User: How does a nanobody grip a patch of strands and loops where small nonpolar side chains and backbone groups lie among charged and polar residues? The target is a putative YaeB-family methyltransferase from Pseudoramibacter alactolyticus, possibly just one domain of it.

Target: MTTITCQPIGIIRTAFTSRENTPRGVAAQNACGVIQMDPQYREAMADMHPGERYLVLFYFDRAKGFAQTVPIHGDGPMTGLFSTRAPNRPNPIGLTAITVESITDTQIAFRGADMMDGTPVLDIKPL

Starting nanobody: DVQLVESGGGLVQPGGSLRLSCAASESVLSKLNLAWYRQGPGEQRELVAVIIVSGWSNYADSVKGRFTISRDNAKNMVYLLMSNLRPEDTAVYYCNRLGEDPWGQGTQVTVSS

Here is the predicted structure of the unmutated complex.
């Protein structure tokens, strides 16, 4: 068996319910969100503090299929998929740096939200 | 458990305005991340606005520019100011801790000519 299975550790909560209204890049710097952590990981959150930066790994649960090359900016040269952050990929894992704003019990409030509401969180690492 | 109670709903004409209020059973709203949700008949609940403890907020595209979420910590209140209302804004509106149980009974907003 060659399949790897991940268990989500939390869920993203934002007001962004479609890809079109989800901010990206610089626009996301001021977008807020909350990670609702599964309570079983409360102790794992213990050393996270406001102002610190973390890398959030999440799953593009709406991504379908992939191509091995994609056009940069829609009309640019075809670029190999792994030199891009395109969400349609063999394993649609997203990766975003966030700034922690507050931690309240199992909720991590943050800035840098470029994720749709309901996006599963796979892992969190310090930046 | 903190109980959240919604109020301020009513019948309004298209283009009108309403301000919804969210009160807590305890003086703890300054410590909570909160959102307004809405649910139309036969529809799933939809998140429309979020405010986090630090005061940052964001909005669903369908209400951006028309709705404003705000927090008054001195009054222990969170508000949703709704302007330029449309018939599609008709729903029961809920104030909630980003999807956490329990949910309040909500407040009905009806936009009809």
């Amino acid at each position: 068996m060659t399949t790897i299975t991940c268990q989500p550790i939390g869920i993203i909560r934002t007001a962004f319910t479609s890809r079109e209204n989800t901010p990206r890049g610089v626009a996301a710097q001021n977008a807020c969100g909350v990670i609702q952590m599964d309570p079983q990981y409360r102790e794992a959150m213990a050393d996270m503090h406001p102002g610190e930066r973390y890398l959030v790994l999440f799953y593009f649960d709406r991504a379908k299929g992939f191509a091995q090359t994609v056009p940069i900016h829609g009309d640019g040269p075809m670029t190999g998929l792994f030199s891009t952050r395109a969400p349609n990929r063999p394993n649609p894992i997203g990766l975003t740096a966030i700034t922690v704003e507050s931690i309240t019990d199992t909720q991590i409030a943050f800035r840098g939200a470029d994720m749709m509401d309901g996006t599963p969180v796979l892992d969190i690492k310090p930046l | 458990d903190v109980q959240l109670v919604e109020s301020g709903g009513g019948l309004v004409q298209p283009g009108g305005s309403l301000r919804l209020s969210c009160a807590a059973s305890e003086s703890v709203l300054s410590k909570l991340n909160l959102a307004w949700y809405r649910q139309g008949p036969g529809e799933q609940r939809e998140l429309v606005a979020v405010i986090i403890v630090s005061g940052w907020s964001n909005y669903a595209d369908s209400v951006k520019g028309r709705f404003t979420i705000s927090r008054d910590n001195a009054k222990n209140m969170v508000y949703l100011l709704m302007s330029n209302l449309r018939p599609e804004d008709t729903a029961v509106y809920y104030c909630n801790r980003l999807g956490e149980d329990p949910w309040g009974q909500g407040t009905q907003v009806t936009v009809s000519s």

Model: It has to cover nonpolar surface, such as the target's Ala15, Cys32, Val34 and Ala109, while accommodating Arg13, Glu101, Gln107 and Arg111. All structures and binding effects here are computed rather than measured. Numbering is sequential along each chain, without an antibody scheme. Every swap is in the nanobody, and each trial is compared with the baseline, the best design so far.

User: The first trial pairs Ser54 to Tyr with Ser57 to Tyr, in CDR2. Ser54 hydrogen-bonds to the target's Glu101, and Ser57 grazes its Cys32. Does predicted binding get worse or better?

Model: Much worse, most likely. No reliable pose emerges. Two large rings may crowd the loop, but their effects can't be separated.

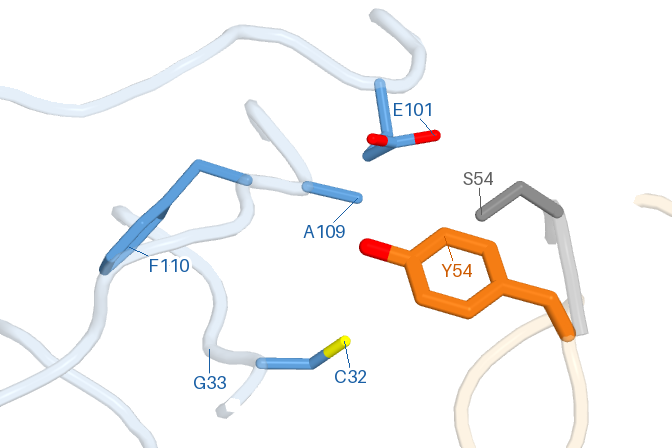
Ser54 to Tyr near the target's Glu101 and Cys32, with the old side chain gray, the new one orange and target residues blue. Only one of the repeated predictions is pictured each time, with dashes for its possible hydrogen bonds; the text goes by what most predictions agree on, which may be fewer bonds.

User: Take Ile52 to Phe with Arg97 to Lys. Ile52, in CDR2, rests against the target's Cys32, Glu101 and Ala109, while the backbone of Arg97, in CDR3, hydrogen-bonds to its Gln107. Is this predicted to bind less well than the baseline?

Model: Yes, far less well, and its placement is uncertain. Lysine keeps the charge, so I suspect the bulkier phenylalanine, though the pair can't prove it.

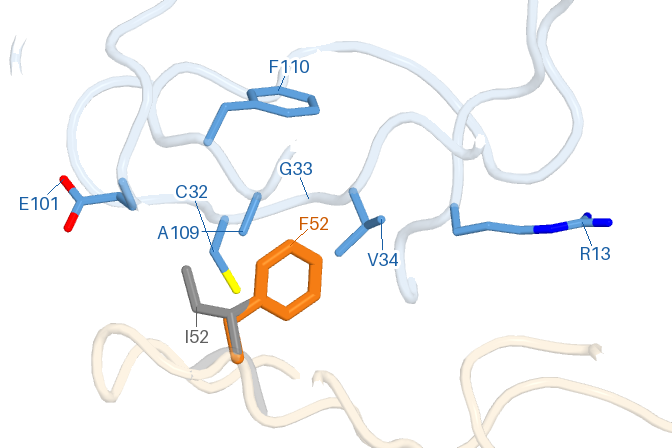
Ile52 to Phe, laid onto the baseline pose near the target's Cys32, Glu101 and Ala109.

User: Asn58, in CDR2, hydrogen-bonds to the target backbone at Ala15 and Cys32 and touches Phe16. How does Asn58 to Asp rank against the baseline?

Model: The baseline is predicted to bind more strongly. Asp58 only packs against Ala15, although the nanobody's Glu100 gains a hydrogen bond to the target's Gln107. A carboxylate, charged and unable to donate hydrogen bonds, probably suits this stretch of backbone poorly.

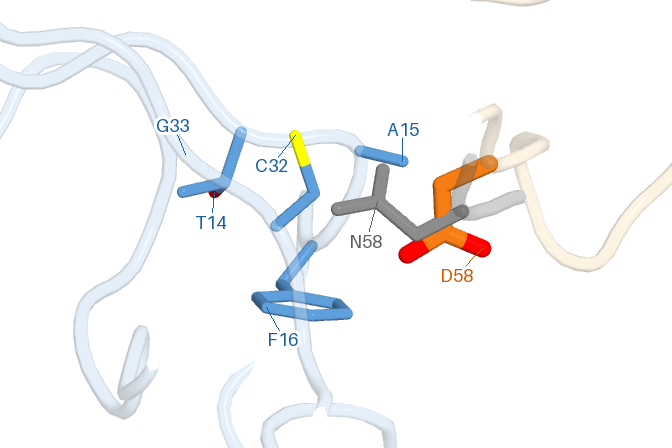
Asn58 to Asp beside the target's Ala15, Phe16 and Cys32.

User: Leu98, in CDR3, lies against the target's Arg13 and Val34, with a backbone hydrogen bond to Arg13. Is Leu98 to Asp better, worse or a tie?

Model: Far worse in the prediction, with no dependable pose. Despite the nearby arginine, this position seems to need leucine's particular nonpolar shape.

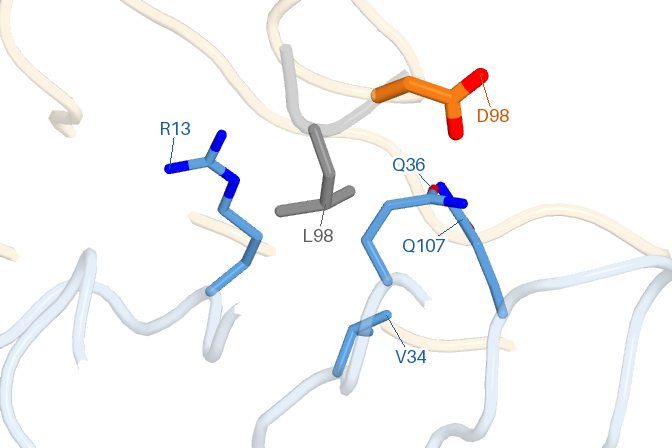
Leu98 to Asp, laid onto the baseline pose near the target's Arg13 and Val34.

User: Tyr59, in CDR2, only brushes the target's Ala15 and Phe16. Which way does Tyr59 to His move predicted binding?

Model: Toward better, most likely, so His59 joins the baseline. It just brushes Ala15, and the nanobody's Asn58 loses its hydrogen bond to that residue's backbone. The contacts don't explain the gain.

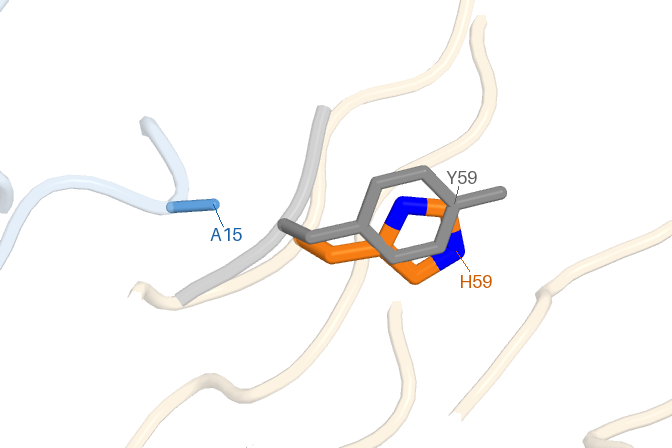
Tyr59 to His near the target's Ala15.

User: Arg97 reaches the target's Gln107 through a backbone hydrogen bond. Would Arg97 to Glu be expected to bind less well?

Model: Yes, less well in the model. Glu97 makes only glancing contact with the target's Gln36 and Gln107, while the nanobody's Leu98 gains a backbone hydrogen bond to Gln36. Reversing the charge may shift the loop away from its bond to Gln107.

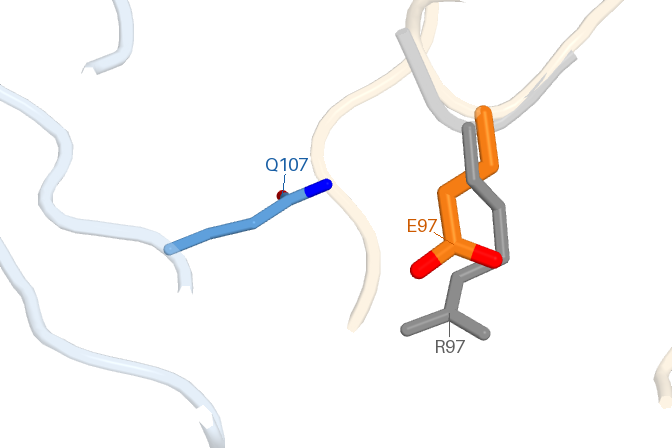
Arg97 to Glu beside the target's Gln107.

User: Consider Trp56 to Asp with Asn58 to Met. Trp56, in CDR2, covers the target's Asn30, Cys32 and Arg111. Asn58 touches its Phe16 and bonds to the Cys32 backbone. Which ranks higher, variant or baseline?

Model: The baseline is predicted to be stronger. Asp56 forms a salt bridge with the target's Arg111 but sits close to the like charge of Glu101. Met58 packs against Ala15 and Cys32 without a hydrogen bond. Repulsion may offset the salt bridge, though either swap could be responsible.

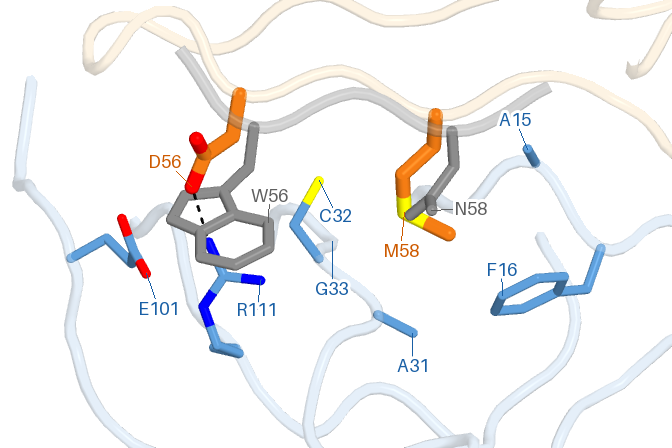
Trp56 to Asp and Asn58 to Met near the target's Ala15, Cys32, Glu101 and Arg111.

User: How would you tag Ile52 to Trp alone, where isoleucine meets the target's Cys32, Glu101 and Ala109: better, worse or tie?

Model: Worse, by a wide computed margin, and no convincing pose is found. The indole ring is probably too large for the space isoleucine fills.

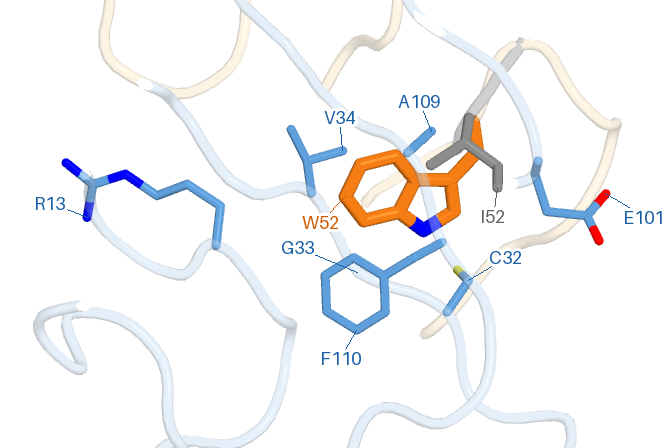
Ile52 to Trp, laid onto the baseline pose near the target's Cys32, Glu101 and Ala109.

User: Leu98 to Tyr changes the side chain lying on the target's Arg13 and Val34. Does predicted binding improve or decline?

Model: It most likely declines sharply, and the complex can't be placed with confidence. With both aspartate and tyrosine faring badly, the spot seems sensitive to shape, polarity or both.

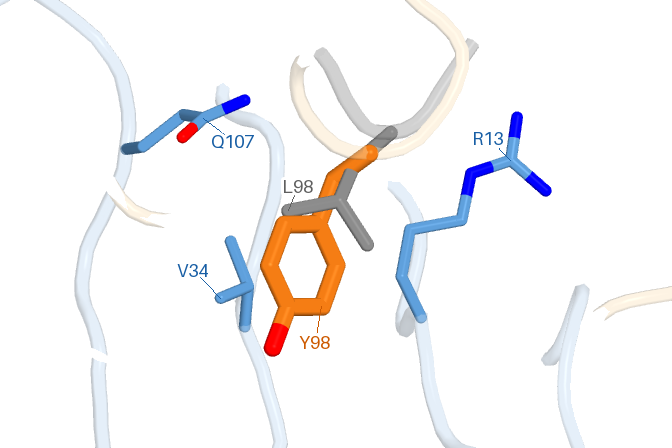
Leu98 to Tyr near the target's Arg13 and Val34.

User: Trp56 to Leu replaces the ring over the target's Asn30, Cys32 and Arg111. Is it predicted to bind less well than the baseline?

Model: No, it is predicted to bind better, and Leu56 is carried forward. It keeps Cys32 and Arg111 and gives up Asn30, while framework Leu47 loses the target's Thr14. A smaller, neutral side chain may settle more easily here, without aspartate's charge conflict.

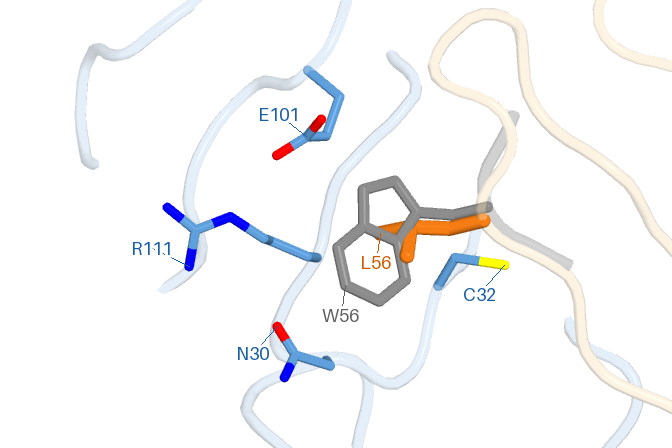
Trp56 to Leu beside the target's Asn30, Cys32 and Arg111.

User: Rank Arg97 to Asn against the baseline, where the Arg97 backbone bonds to the target's Gln107. Which looks stronger?

Model: Neither; the predictions look equivalent, and Arg97 stays. Asn97 also hydrogen-bonds to Gln107. Set beside the glutamate result, this suggests that the bond matters more than a positive charge.

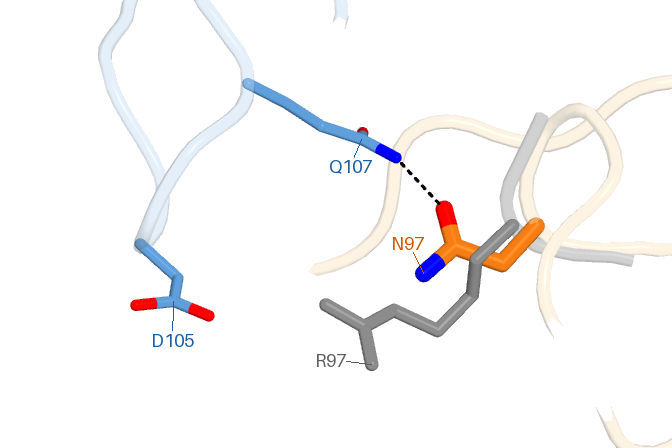
Arg97 to Asn near the target's Asp105 and Gln107.

User: Ile52 to Leu puts an isomer where isoleucine contacts the target's Cys32, Glu101 and Ala109. Better, worse or tie?

Model: Much worse, as modelled. Leu52 touches the same three residues, but the nanobody's Ser54 stops packing on Glu101, and Asn58 trades the target's Phe16 for Ala31. Those small shifts hardly explain so large a drop. Isoleucine's branching next to the backbone may help hold the loop's shape.

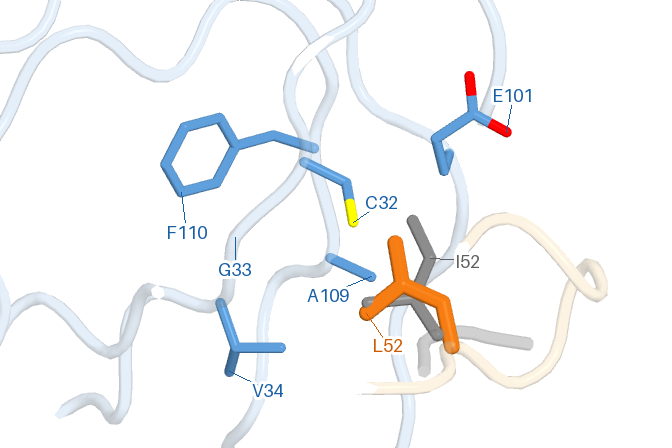
Ile52 to Leu beside the target's Cys32, Glu101 and Ala109.

User: Now Ile52 to Tyr with Leu98 to Ile. Ile52 has those same three partners, and Leu98 sits on the target's Arg13 and Val34. Is predicted binding worse or better?

Model: Far worse, most likely, with no trustworthy pose. Tyrosine fits the pattern of poorly tolerated replacements at 52, so this says little about Ile98 alone.

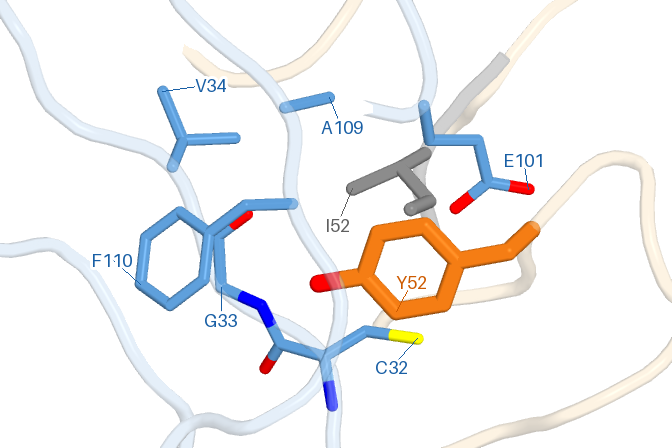
Ile52 to Tyr near the target's Cys32, Glu101 and Ala109.

User: Asn33, in CDR1, touches the target's Val34 and hydrogen-bonds to its Gln107. Does Asn33 to Leu weaken predicted binding?

Model: Yes, greatly, and the pose becomes uncertain. Leucine is similar in size but can't hydrogen-bond through its side chain, which suggests the amide is important.

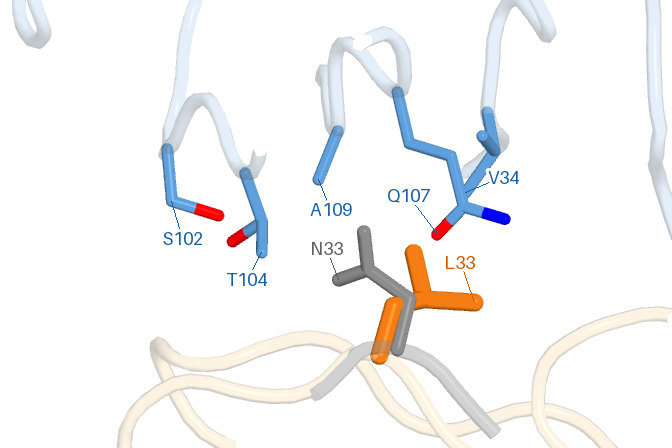
Asn33 to Leu near the target's Val34, Thr104 and Gln107.

User: Take Val50 to Phe with Asn58 to Ser. Val50, in CDR2, scarcely reaches the target's Ala15 and Cys32. Asn58 touches its Phe16 and Cys32 and bonds to the Cys32 backbone. Does the variant or the baseline rank higher?

Model: The variant appears stronger in the prediction, and both swaps enter the baseline. Phe50 spreads across the target's Thr14, Ala15, Cys32 and Gly33, while Ser58 makes only light contact. The nanobody's Asn33 gains a hydrogen bond to the target's Thr104, and Ile52 leaves Cys32. The ring plausibly fills a gap while serine makes room, but neither swap is tested alone.

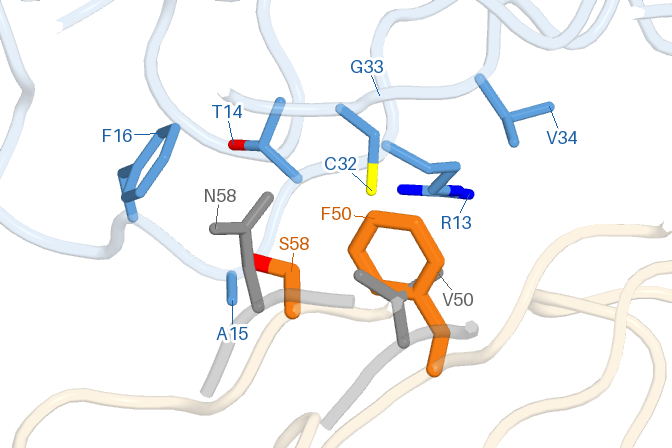
Val50 to Phe and Asn58 to Ser beside the target's Thr14, Ala15, Phe16, Cys32 and Gly33.

User: Ser58 lightly touches the target's Ala15, Phe16 and Cys32. What tag does Ser58 to Thr get?

Model: Worse, according to the model. Thr58 packs against Ala15 alone. Its extra methyl group may be awkward near Phe50, though the contacts don't establish that.

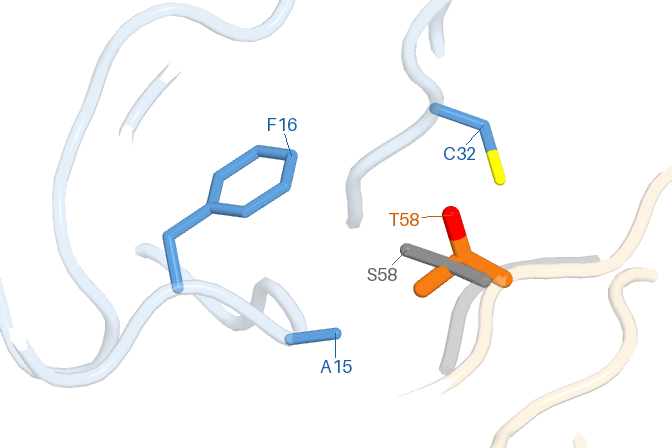
Ser58 to Thr near the target's Ala15, Phe16 and Cys32.

User: Asn33 now hydrogen-bonds to the target's Thr104 and Gln107. Does Asn33 to Thr help or hurt predicted binding?

Model: It most likely hurts. Thr33 loses both bonds and only skims the target's Val34, Gln107 and Ala109. The nanobody's Lys31 picks up a backbone bond to Thr104, apparently too little to compensate. Polarity alone seems insufficient without the amide's reach.

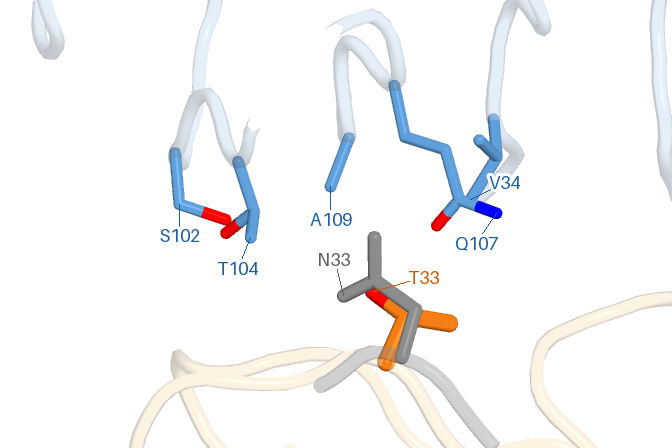
Asn33 to Thr near the target's Val34, Thr104 and Gln107.

User: Consider Phe50 to Thr with Arg97 to Tyr. Phe50 covers the target's Thr14, Ala15, Cys32 and Gly33, and the Arg97 backbone bonds to its Gln107. Is this expected to bind less well?

Model: Yes, the model has it binding far less well. Thr50 barely reaches Thr14, Ala15 and Cys32, and Tyr97 only grazes Gln36 and Gln107. The nanobody's Asn33 also loses its bond to the target's Thr104, though Ser58 gains one to the Cys32 backbone. Lost packing and lost bonds could both contribute.

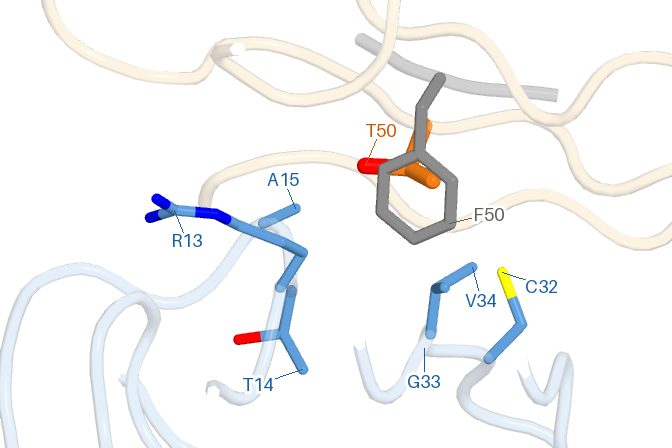
Phe50 to Thr beside the target's Thr14, Ala15, Cys32 and Gly33.

User: Which design comes out best overall?

Model: The one carrying Val50 to Phe, Trp56 to Leu, Asn58 to Ser and Tyr59 to His. It is predicted to bind far better than the start, with a confidently modelled interface.

Final nanobody: DVQLVESGGGLVQPGGSLRLSCAASESVLSKLNLAWYRQGPGEQRELVAFIIVSGLSSHADSVKGRFTISRDNAKNMVYLLMSNLRPEDTAVYYCNRLGEDPWGQGTQVTVSS

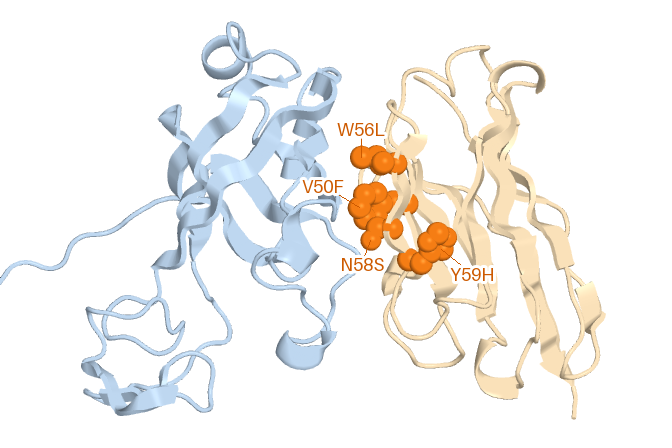
The whole final complex, with the target pale blue, the nanobody pale orange and the side chains that differ from the start as orange spheres.

User: What does this target want from a binder?

Model: The predictions favor closely fitted nonpolar side chains, with hydrogen bonds around them. In CDR2, that means isoleucine at 52 against the target's Glu101 and Ala109, and leucine at 56 against its Cys32, Glu101 and Arg111. They favor phenylalanine at 50, over the target's Thr14, Ala15, Cys32 and Gly33, together with a small serine at 58. Histidine at 59 helps for unclear reasons. In CDR3, leucine at 98 suits the target's Arg13 and Val34.

The favored polar links run from the nanobody's Asn33 to the target's Thr104 and Gln107, and from arginine or asparagine at 97 to Gln107. Ser54 bonds to the target's Glu101 and framework Asp61 to its Asn21, though neither is tested alone.

The predictions disfavor aromatic rings or even leucine at 52, leucine or threonine at 33, tyrosine at 98, threonine at 58, and acidic side chains at 58, 97 and 98.